# Designing a minibinder for a pyridoxamine 5'-phosphate oxidase domain

The surface this binder covers combines a short helix, the loop leading into it, and neighbouring strands and loops, with charged side chains set among hydrophobic ones. It belongs to a pyridoxamine 5'-phosphate oxidase N-terminal domain-containing protein from candidate phyla bacteria.

Target sequence: MNQQILDFIKNERVGVLAVEMLDGSPHAATVHIANTENPLQFFFETYKDYRKSESLFGRDKSRASLVVGCNEQNRQTVQLDGEVRLLKNDEEKKLFEEVYLGKFPEKLEKSKDPKVVFFTFIPNWWRFTGWMKPEGKVVISSEDKQ

Starting minibinder, 89 residues: GVEKLSEDDDYIRYRNDVVENGEVVAIVELEYDKKAEKHKVLSFEALDGKDYEVRVIGKAVILRDEDGNTHRLVVFEGELYELKDTDDI

Predicted structure:
């Protein structure tokens, strides 16, 4: 993924995350997003009793999709497919703290609440659609061979 | 609300009072098999006169009344969570 797309994702605060529920149905919610770049990995928090926790608690990992950026005026968006799961270990919790709480320092008190759980989205496919200078309108995906 | 009734090495048993608009509308009792990772419904009682579909999907139990109101229960680390209908940002 080129740096212009990574900078776009980094500057977005909110995305729409869709998860596969245990019955196979889709469920989508708005989430605050923060990510690493190499590898590309997203980190989130939610409450344990929120509806998306069915997928986090009910499986070791669940299929998911993330959309970053959907603004009618600028028409820039990244679609990402992949999987969600709870954080596995202390190294990932340290990454969550550095990346998510680094981007959202105002969420530090919430992150200490025992009712809050942390999870990650790991993409295996992505597609950017939008305007890039100087190229104009572009479509770039993870399937494009370099 | 959720109450843990008992726990042994193999099973956890729960009672959940199903609430709609501040009123208890049903009572469900569940047994979670830790090895199979699946619930069994021990009993269900509707208190509102409605028909319910009770569906078990592994660690989850889904209760759906005749009007489409849905209640989702999921077990994680020995605790049963009654999930909200919404996800706030």
């Amino acid at each position: 993924m080129n740096q212009q797309i990574l900078d776009f994702i980094k500057n977005e605060r909110v995305g729409v995350l869709a998860v596969e529920m245990l019955d196979g149905s889709p469920h989508a919610a708005t989430v605050h997003i923060a990510n690493t770049e190499n590898p590309l990995q997203f980190f989130f928090e939610t409450y344990k009793d929120y509806r998306k926790s069915e997928s986090l608690f009910g499986r070791d990992k669940s299929r998911a999709s993330l959309v970053v950026g959907c603004n009618e005026q600028n028409r820039q968006t990244v679609q990402l497919d992949g999987e969600v799961r709870l954080l596995k270990n202390d190294e990932e919790k340290k990454l969550f703290e550095e990346v998510y709480l680094g981007k959202f320092p105002e969420k530090l008190e919430k992150s200490k609440d025992p009712k809050v759980v942390f999870f990650t989205f790991i993409p295996n496919w992505w597609r950017f659609t939008g305007w890039m200078k100087p190229e104009g309108k572009v479509v770039i995906s993870s399937e494009d061979k370099q | 609300g959720v109450e843990k009734l008992s726990e042994d090495d193999d099973y956890i048993r729960y009672r959940n009072d199903v609430v709609e608009n501040g009123e208890v509308v049903a009572i469900v009792e569940l047994e979670y098999d830790k090895k199979a990772e699946k619930h069994k419904v021990l009993s269900f009682e509707a208190l509102d006169g409605k028909d319910y579909e009770v569906r078990v999907i592994g660690k989850a139990v889904i209760l759906r009344d005749e009007d489409g109101n849905t209640h989702r229960l999921v077990v994680f680390e020995g605790e049963l969570y009654e999930l909200k209908d919404t996800d706030d940002i």

The binder's strands lie against target Leu22, Glu54 and Phe57, while its tail runs past target Asp49 and Tyr50 toward Val14. All structures and shifts in binding here are computed, not measured. Each design changes the best binder so far, called the reference.

## The aromatic patch and the tail

Problem: True or false: with F76Y, the binder is predicted to bind less well than the starting reference.

Solution: False; it is predicted to bind better. On strand 7, binder Tyr76 rests against target Phe57 and Leu86, as phenylalanine did, while binder Arg72 stops packing against target Arg51. The hydroxyl may suit a partly exposed site, but no new contact explains the gain. F76Y is kept.

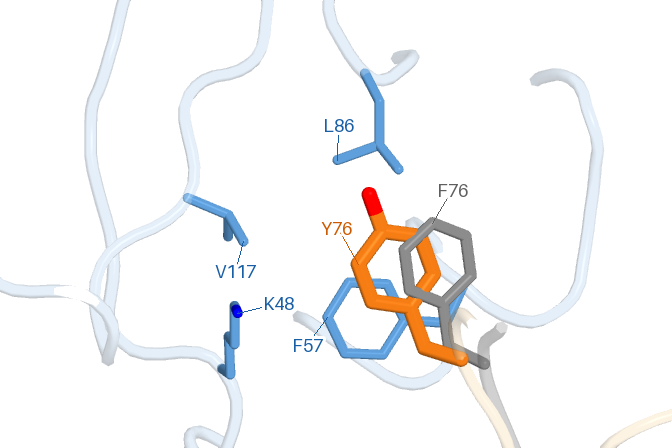
F76Y, with the old side chain gray, the new one orange, and target Lys48, Phe57, Leu86 and Val117 blue. The close-ups each come from a single predicted structure, whose polar contacts are dashed; the discussion ignores those that don't recur across predictions.

Problem: Imagine a design that differs from the reference only by T86Y. How would its affinity compare?

Solution: Its predicted affinity is higher. In the binder's tail, Thr86 only grazes target Tyr50 and Arg51, whereas Tyr86 forms a backbone-to-backbone hydrogen bond with Arg51. The ring takes no part in that bond, so it may help by altering how the tail lies. T86Y joins the reference.

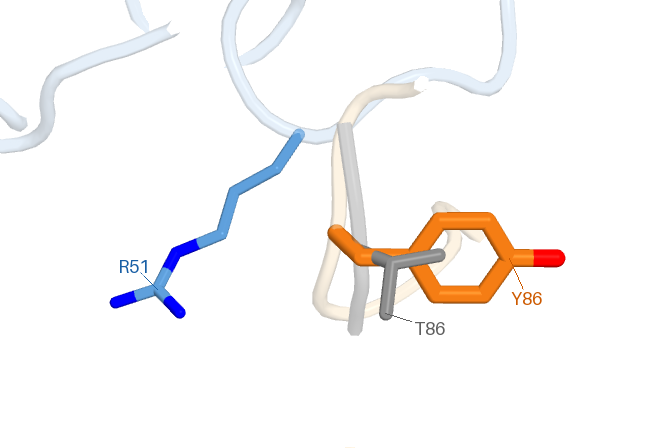
T86Y beside target Arg51.

Problem: Does the K84N design outperform the reference at binding?

Solution: No, it is predicted to underperform. Binder Lys84, in the tail, forms a salt bridge with target Asp49 and leans on Tyr50. Asparagine keeps the backbone pairing with Asp49 and adds hydrogen bonds, but gives up the bridge and the Tyr50 contact. Binder Tyr86 also loses its backbone bond. Perhaps the short, polar side chain cannot replace the packing of lysine's carbon chain.

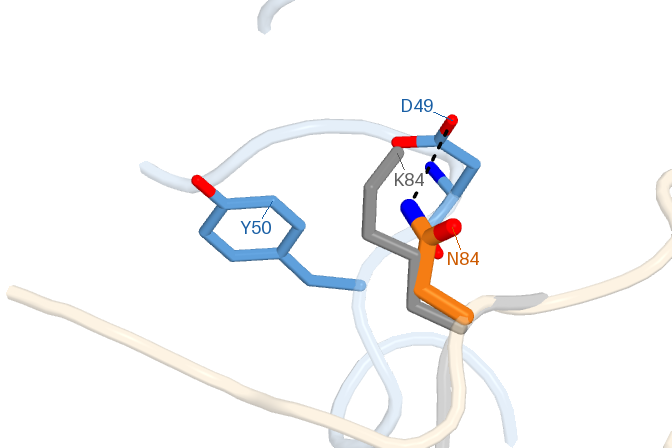
K84N with target Asp49 and Tyr50.

## The amino terminus and the strand face

Problem: Is G1M tolerated without loss of affinity?

Solution: Yes, with computed affinity about unchanged. Neither glycine nor methionine at the start of the binder's first strand makes lasting contact with the target, which probably explains the indifference. The reference keeps Gly1.

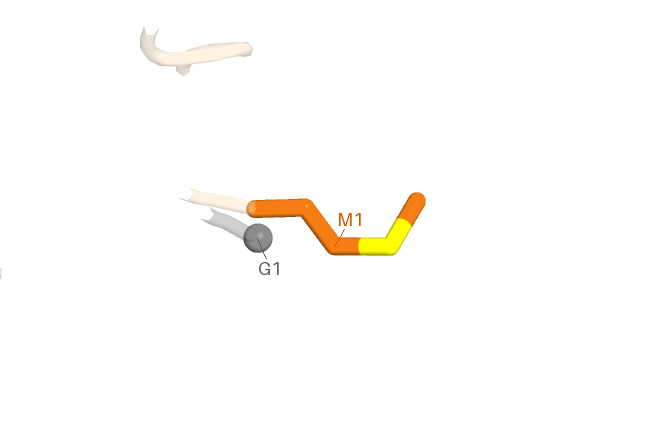
G1M, with no target residue near enough to draw.

Problem: After R72M, does the binder hold the target more or less avidly?

Solution: Far less avidly, the model suggests. Binder Arg72, on strand 7, forms a salt bridge with target Glu54 and lies against the like-charged Arg51. Methionine removes any repulsion but cannot make the bridge, and the design finds no reliable binding position. The attraction to Glu54 seems to outweigh the awkward neighbour.

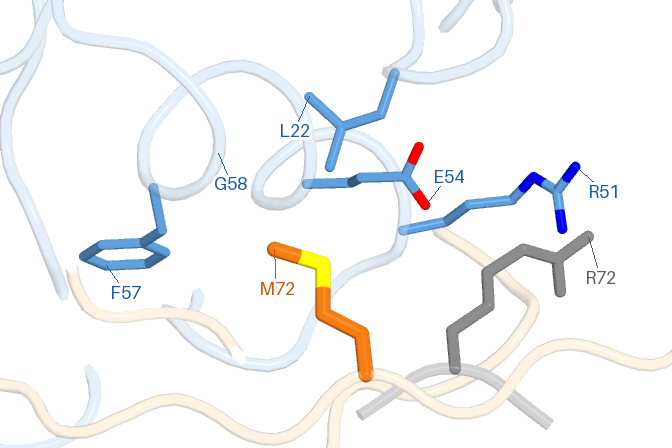
R72M among target Leu22, Arg51, Glu54 and Phe57.

Problem: Gain, loss or no change from R55M with Y76M?

Solution: A large predicted loss. Binder Arg55, on strand 5, only brushes target Asp23, and methionine there has no steady partner. Binder Met76 keeps target Phe57 but trades Leu86 for Lys48. New salt bridges elsewhere do not rescue the design. Losing the flat ring is a plausible cause, though neither change is tested alone.

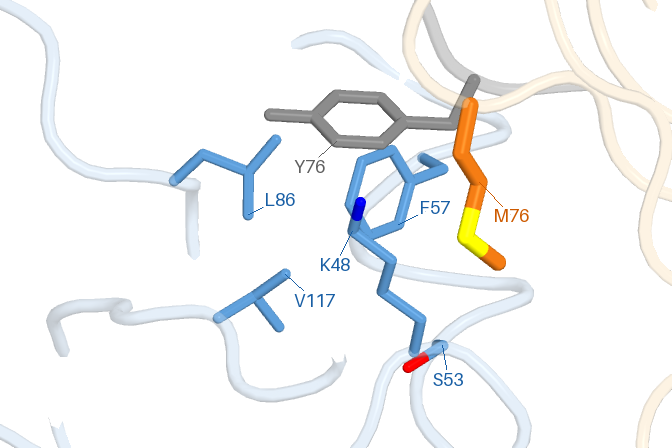
Y76M near target Lys48, Phe57 and Leu86.

Problem: True or false: with V74I and K84V, the binder is no longer expected to bind as well as the reference.

Solution: False; it is expected to bind about as well. On strand 7, binder Ile74 keeps valine's contact with target Phe57 and reaches Glu54. Binder Val84 loses the salt bridge to target Asp49 but retains the backbone pairing and the packing against Tyr50. That packing may matter more than charge, although one change could be offsetting the other. Neither is kept.

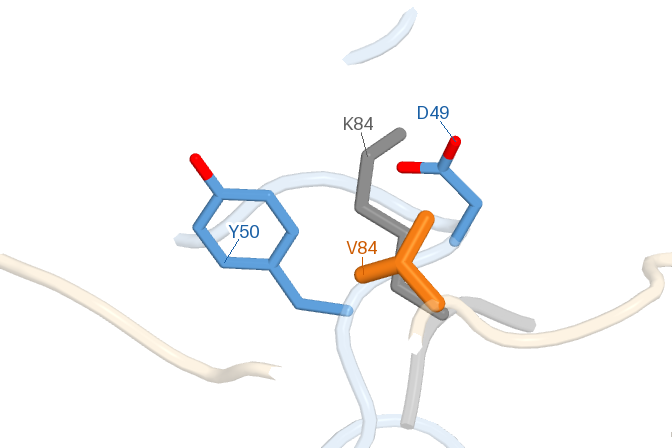
K84V beside target Asp49 and Tyr50.

Problem: Picture the reference with only A60P and K84F added. How would its affinity compare?

Solution: Its modelled affinity is far lower. In the reference, binder Ala60 on strand 6 skims target Leu22, and binder Lys84 engages target Asp49 and Tyr50. The new design cannot be placed with confidence. Proline may distort the strand, or phenylalanine may fit the tail poorly; their effects cannot be separated.

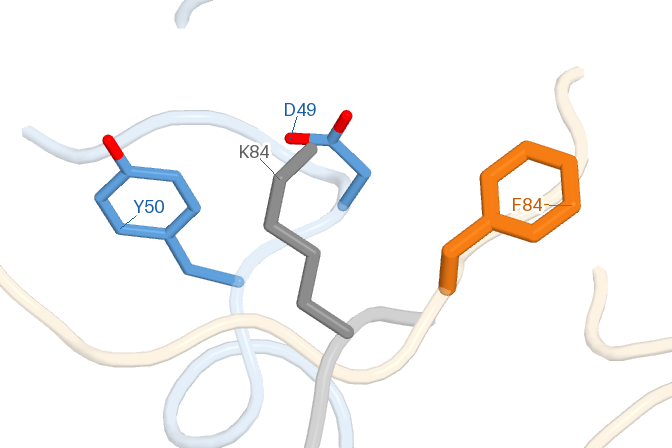
K84F with target Asp49 and Tyr50.

Problem: Does the design carrying A60I and Y76Q outperform the reference?

Solution: No, its predicted binding falls far short. Binder Ile60 reaches well beyond alanine, meeting target Leu22, Glu54, Phe57 and Gly58. Binder Gln76 keeps target Phe57 but loses Leu86. Crowding at position 60 or a polar amide on a hydrophobic patch could be responsible. Added contacts need not mean a better fit.

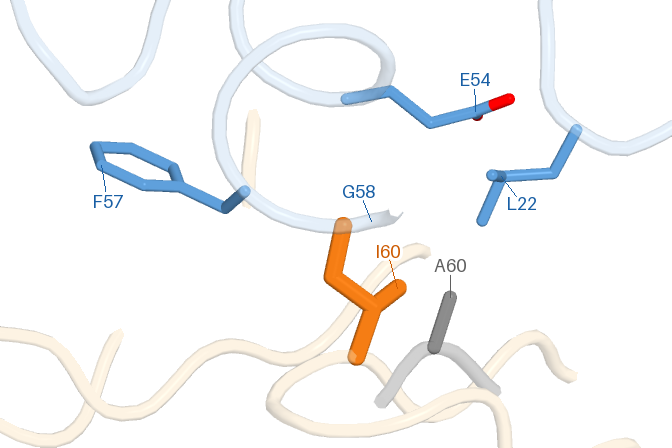
A60I among target Leu22, Glu54, Phe57 and Gly58.

## Around the target helix

Problem: Are R72L and E82D tolerated together without loss of affinity?

Solution: No, much of the predicted affinity is lost. Leucine cannot reproduce binder Arg72's salt bridge to target Glu54, and no dependable complex emerges. Binder Glu82, on strand 8, hardly reaches target Asp49. Given R72M, the missing arginine is the likelier cause, though E82D may contribute.

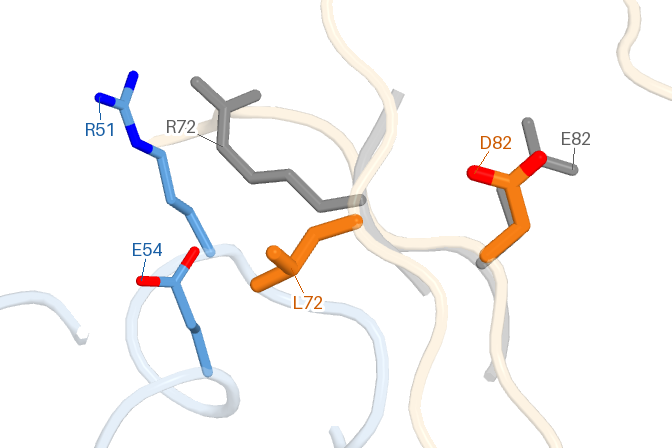
R72L and E82D laid onto the earlier design's pose, with target Arg51 and Glu54.

Problem: After Y76I and L83V, does the binder grip more or less avidly?

Solution: Much less avidly, by prediction. Binder Ile76 keeps target Phe57 but exchanges Leu86 for Lys48. At the base of the tail, binder Leu83 touches target Asp49, Ser53 and Glu54, whereas valine meets Asp49, Tyr50 and Arg51. Binder Val74 also leaves target Phe57. Either the lost ring or valine's shorter reach could unsettle the fit.

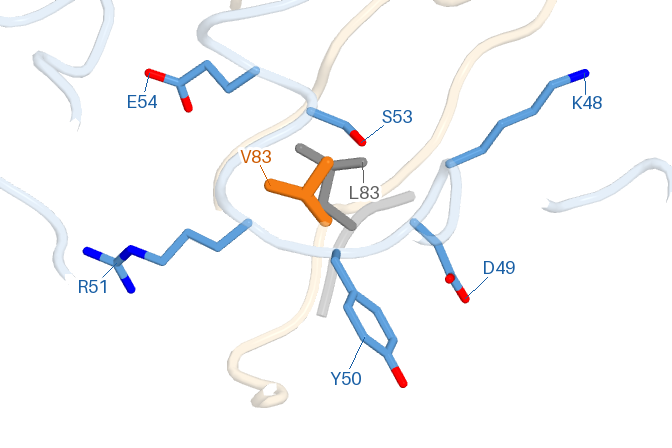
L83V with target Asp49, Tyr50, Arg51, Ser53 and Glu54.

Problem: Gain, loss or no change from V74F?

Solution: A large computed loss. Binder Phe74 contacts target Phe57 just as valine does, but its neighbours shift: binder Lys59 leaves target Gly58, and binder Arg72 moves its packing from target Arg51 to Glu54. Since isoleucine is accommodated alongside K84V, the ring may simply be too bulky here.

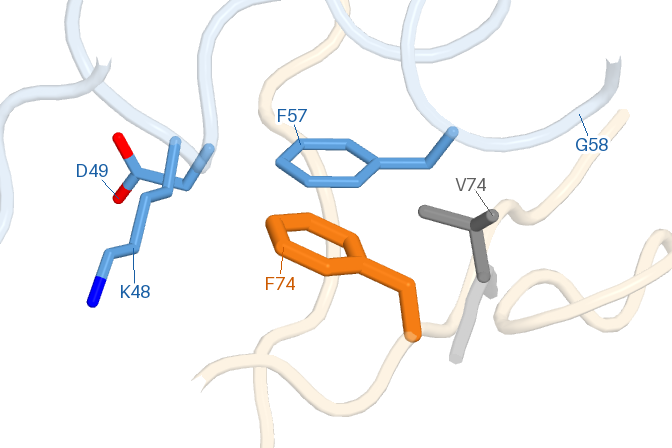
V74F near target Lys48, Asp49, Phe57 and Gly58.

## The tail and its adjoining strands

Problem: True or false: with V28I and D87E, modelled binding falls below that of the reference.

Solution: False; modelled binding improves. Binder position 28, on strand 3, has no steady target contact before or after. In the tail, Glu87 preserves aspartate's hydrogen bonds to target His27 and the backbone of Arg51 and Lys52, plus the salt bridge to Lys52, while shedding packing against Ala29 and Lys52.

Elsewhere, binder Lys59 gains a hydrogen bond to the backbone of target Phe57, and binder Asp85 and Tyr86 lose their backbone bonds to target Arg51. The longer acid may let the binder settle differently, but V28I could also act through the fold. Both changes enter the reference.

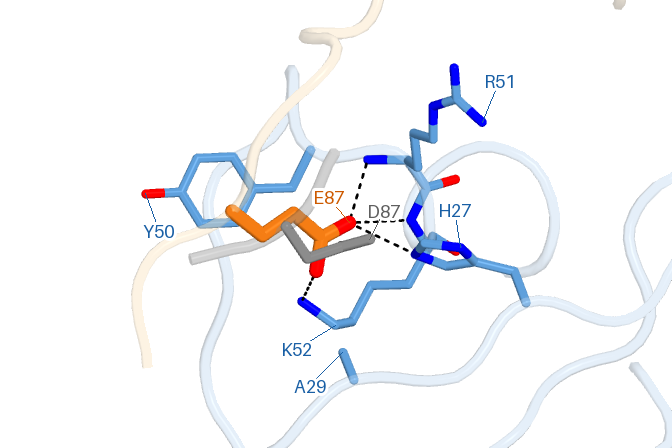
D87E among target His27, Ala29, Tyr50, Arg51 and Lys52.

Problem: Suppose a design differs from the reference only by Y76R and Y81F. How would its affinity compare?

Solution: It is predicted to be far lower. In the reference, binder Tyr76 covers target Phe57 and Leu86, and binder Tyr81, on strand 8, lies against target Lys48. The changed binder has no convincing placement. A charge on the hydrophobic patch seems more disruptive than a missing hydroxyl, but neither is isolated.

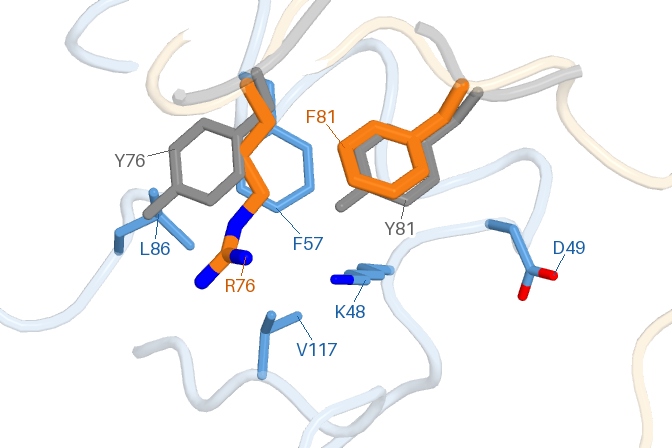
Y76R and Y81F with target Lys48, Phe57 and Leu86.

Problem: Does the L83I design outperform the reference at binding?

Solution: No, it is predicted to underperform badly. Binder Ile83 keeps target Asp49 and Arg51 but swaps Glu54 for Tyr50, much as valine does. Binder Arg72 also loses its hydrogen bond to target Ser25 and its packing against Glu54. Leucine and isoleucine are equal in size, so branching next to the backbone is the likely trouble.

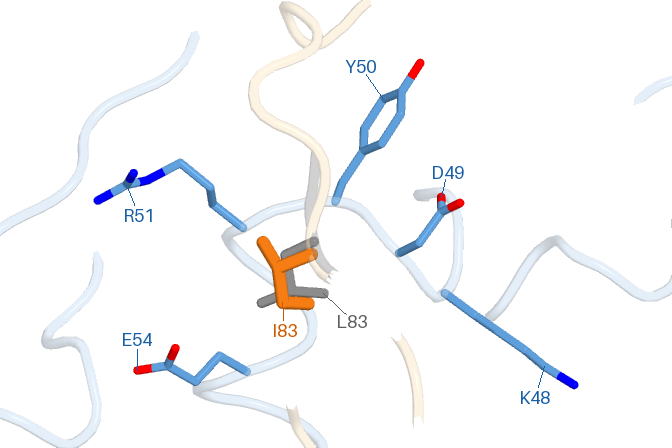
L83I beside target Asp49, Tyr50, Arg51 and Glu54.

Problem: Is Y81M tolerated without loss of affinity?

Solution: No, computed affinity drops sharply. Binder Met81 retains tyrosine's contact with target Lys48 and adds Phe57, so the contacts do not explain the loss. A rigid ring may support this strand better than a flexible chain. The reference keeps Tyr81.

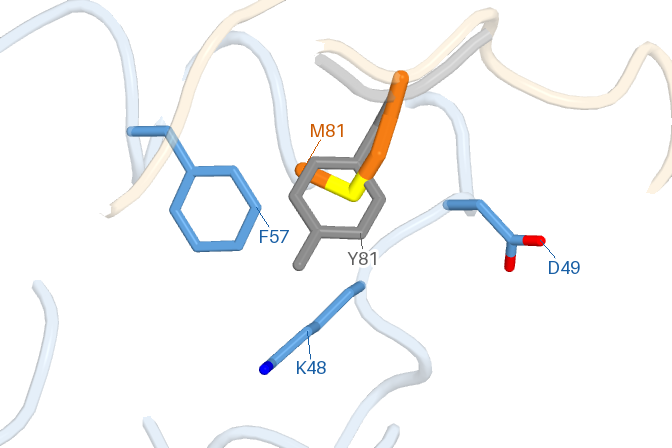
Y81M near target Lys48, Asp49 and Phe57.

## The whole interface

The best design carries V28I, F76Y, T86Y and D87E. It is predicted to bind far better than the start, and its interface is modelled with confidence.

Final sequence: GVEKLSEDDDYIRYRNDVVENGEVVAIIELEYDKKAEKHKVLSFEALDGKDYEVRVIGKAVILRDEDGNTHRLVVYEGELYELKDYEDI

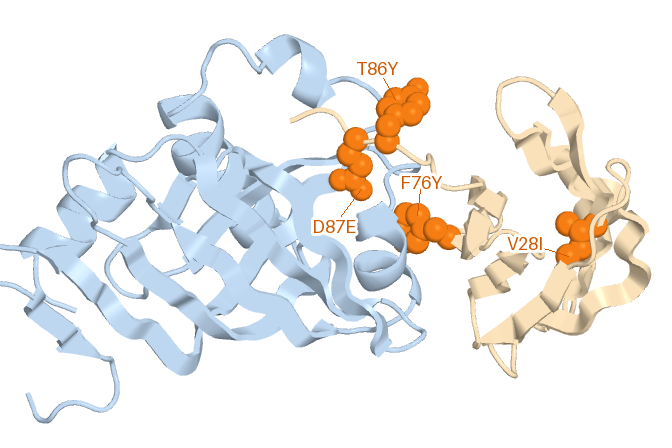
The final complex, with the target pale blue, the binder pale orange, and side chains that differ from the start as orange spheres.

On the binder's strands, the predictions favor Arg72, which in the final complex forms salt bridges with target Asp23 and Glu54 and a hydrogen bond with Ser25. They also favor a modest aliphatic residue at binder position 74 against target Phe57, tyrosine at 76 over target Phe57 and Leu86, and tyrosine at 81 beside target Lys48.

In the tail, they favor leucine at 83, tyrosine at 86, and a residue at 84 that packs against target Tyr50 while its backbone pairs with Asp49. An acid at binder position 87 meets target His27 and Lys52, with glutamate favored in the company of V28I. Binder Ile89 covers the target strands around Val14 and Val31, though no alternative is tried.

The predictions argue against a hydrophobic replacement for binder Arg72, a bulky ring at 74, methionine at 81, branching near the backbone at 83, and asparagine at 84. Every design lacking an aromatic ring at 76, or replacing binder Ala60, also fares far worse, although each carries another change that may share the blame.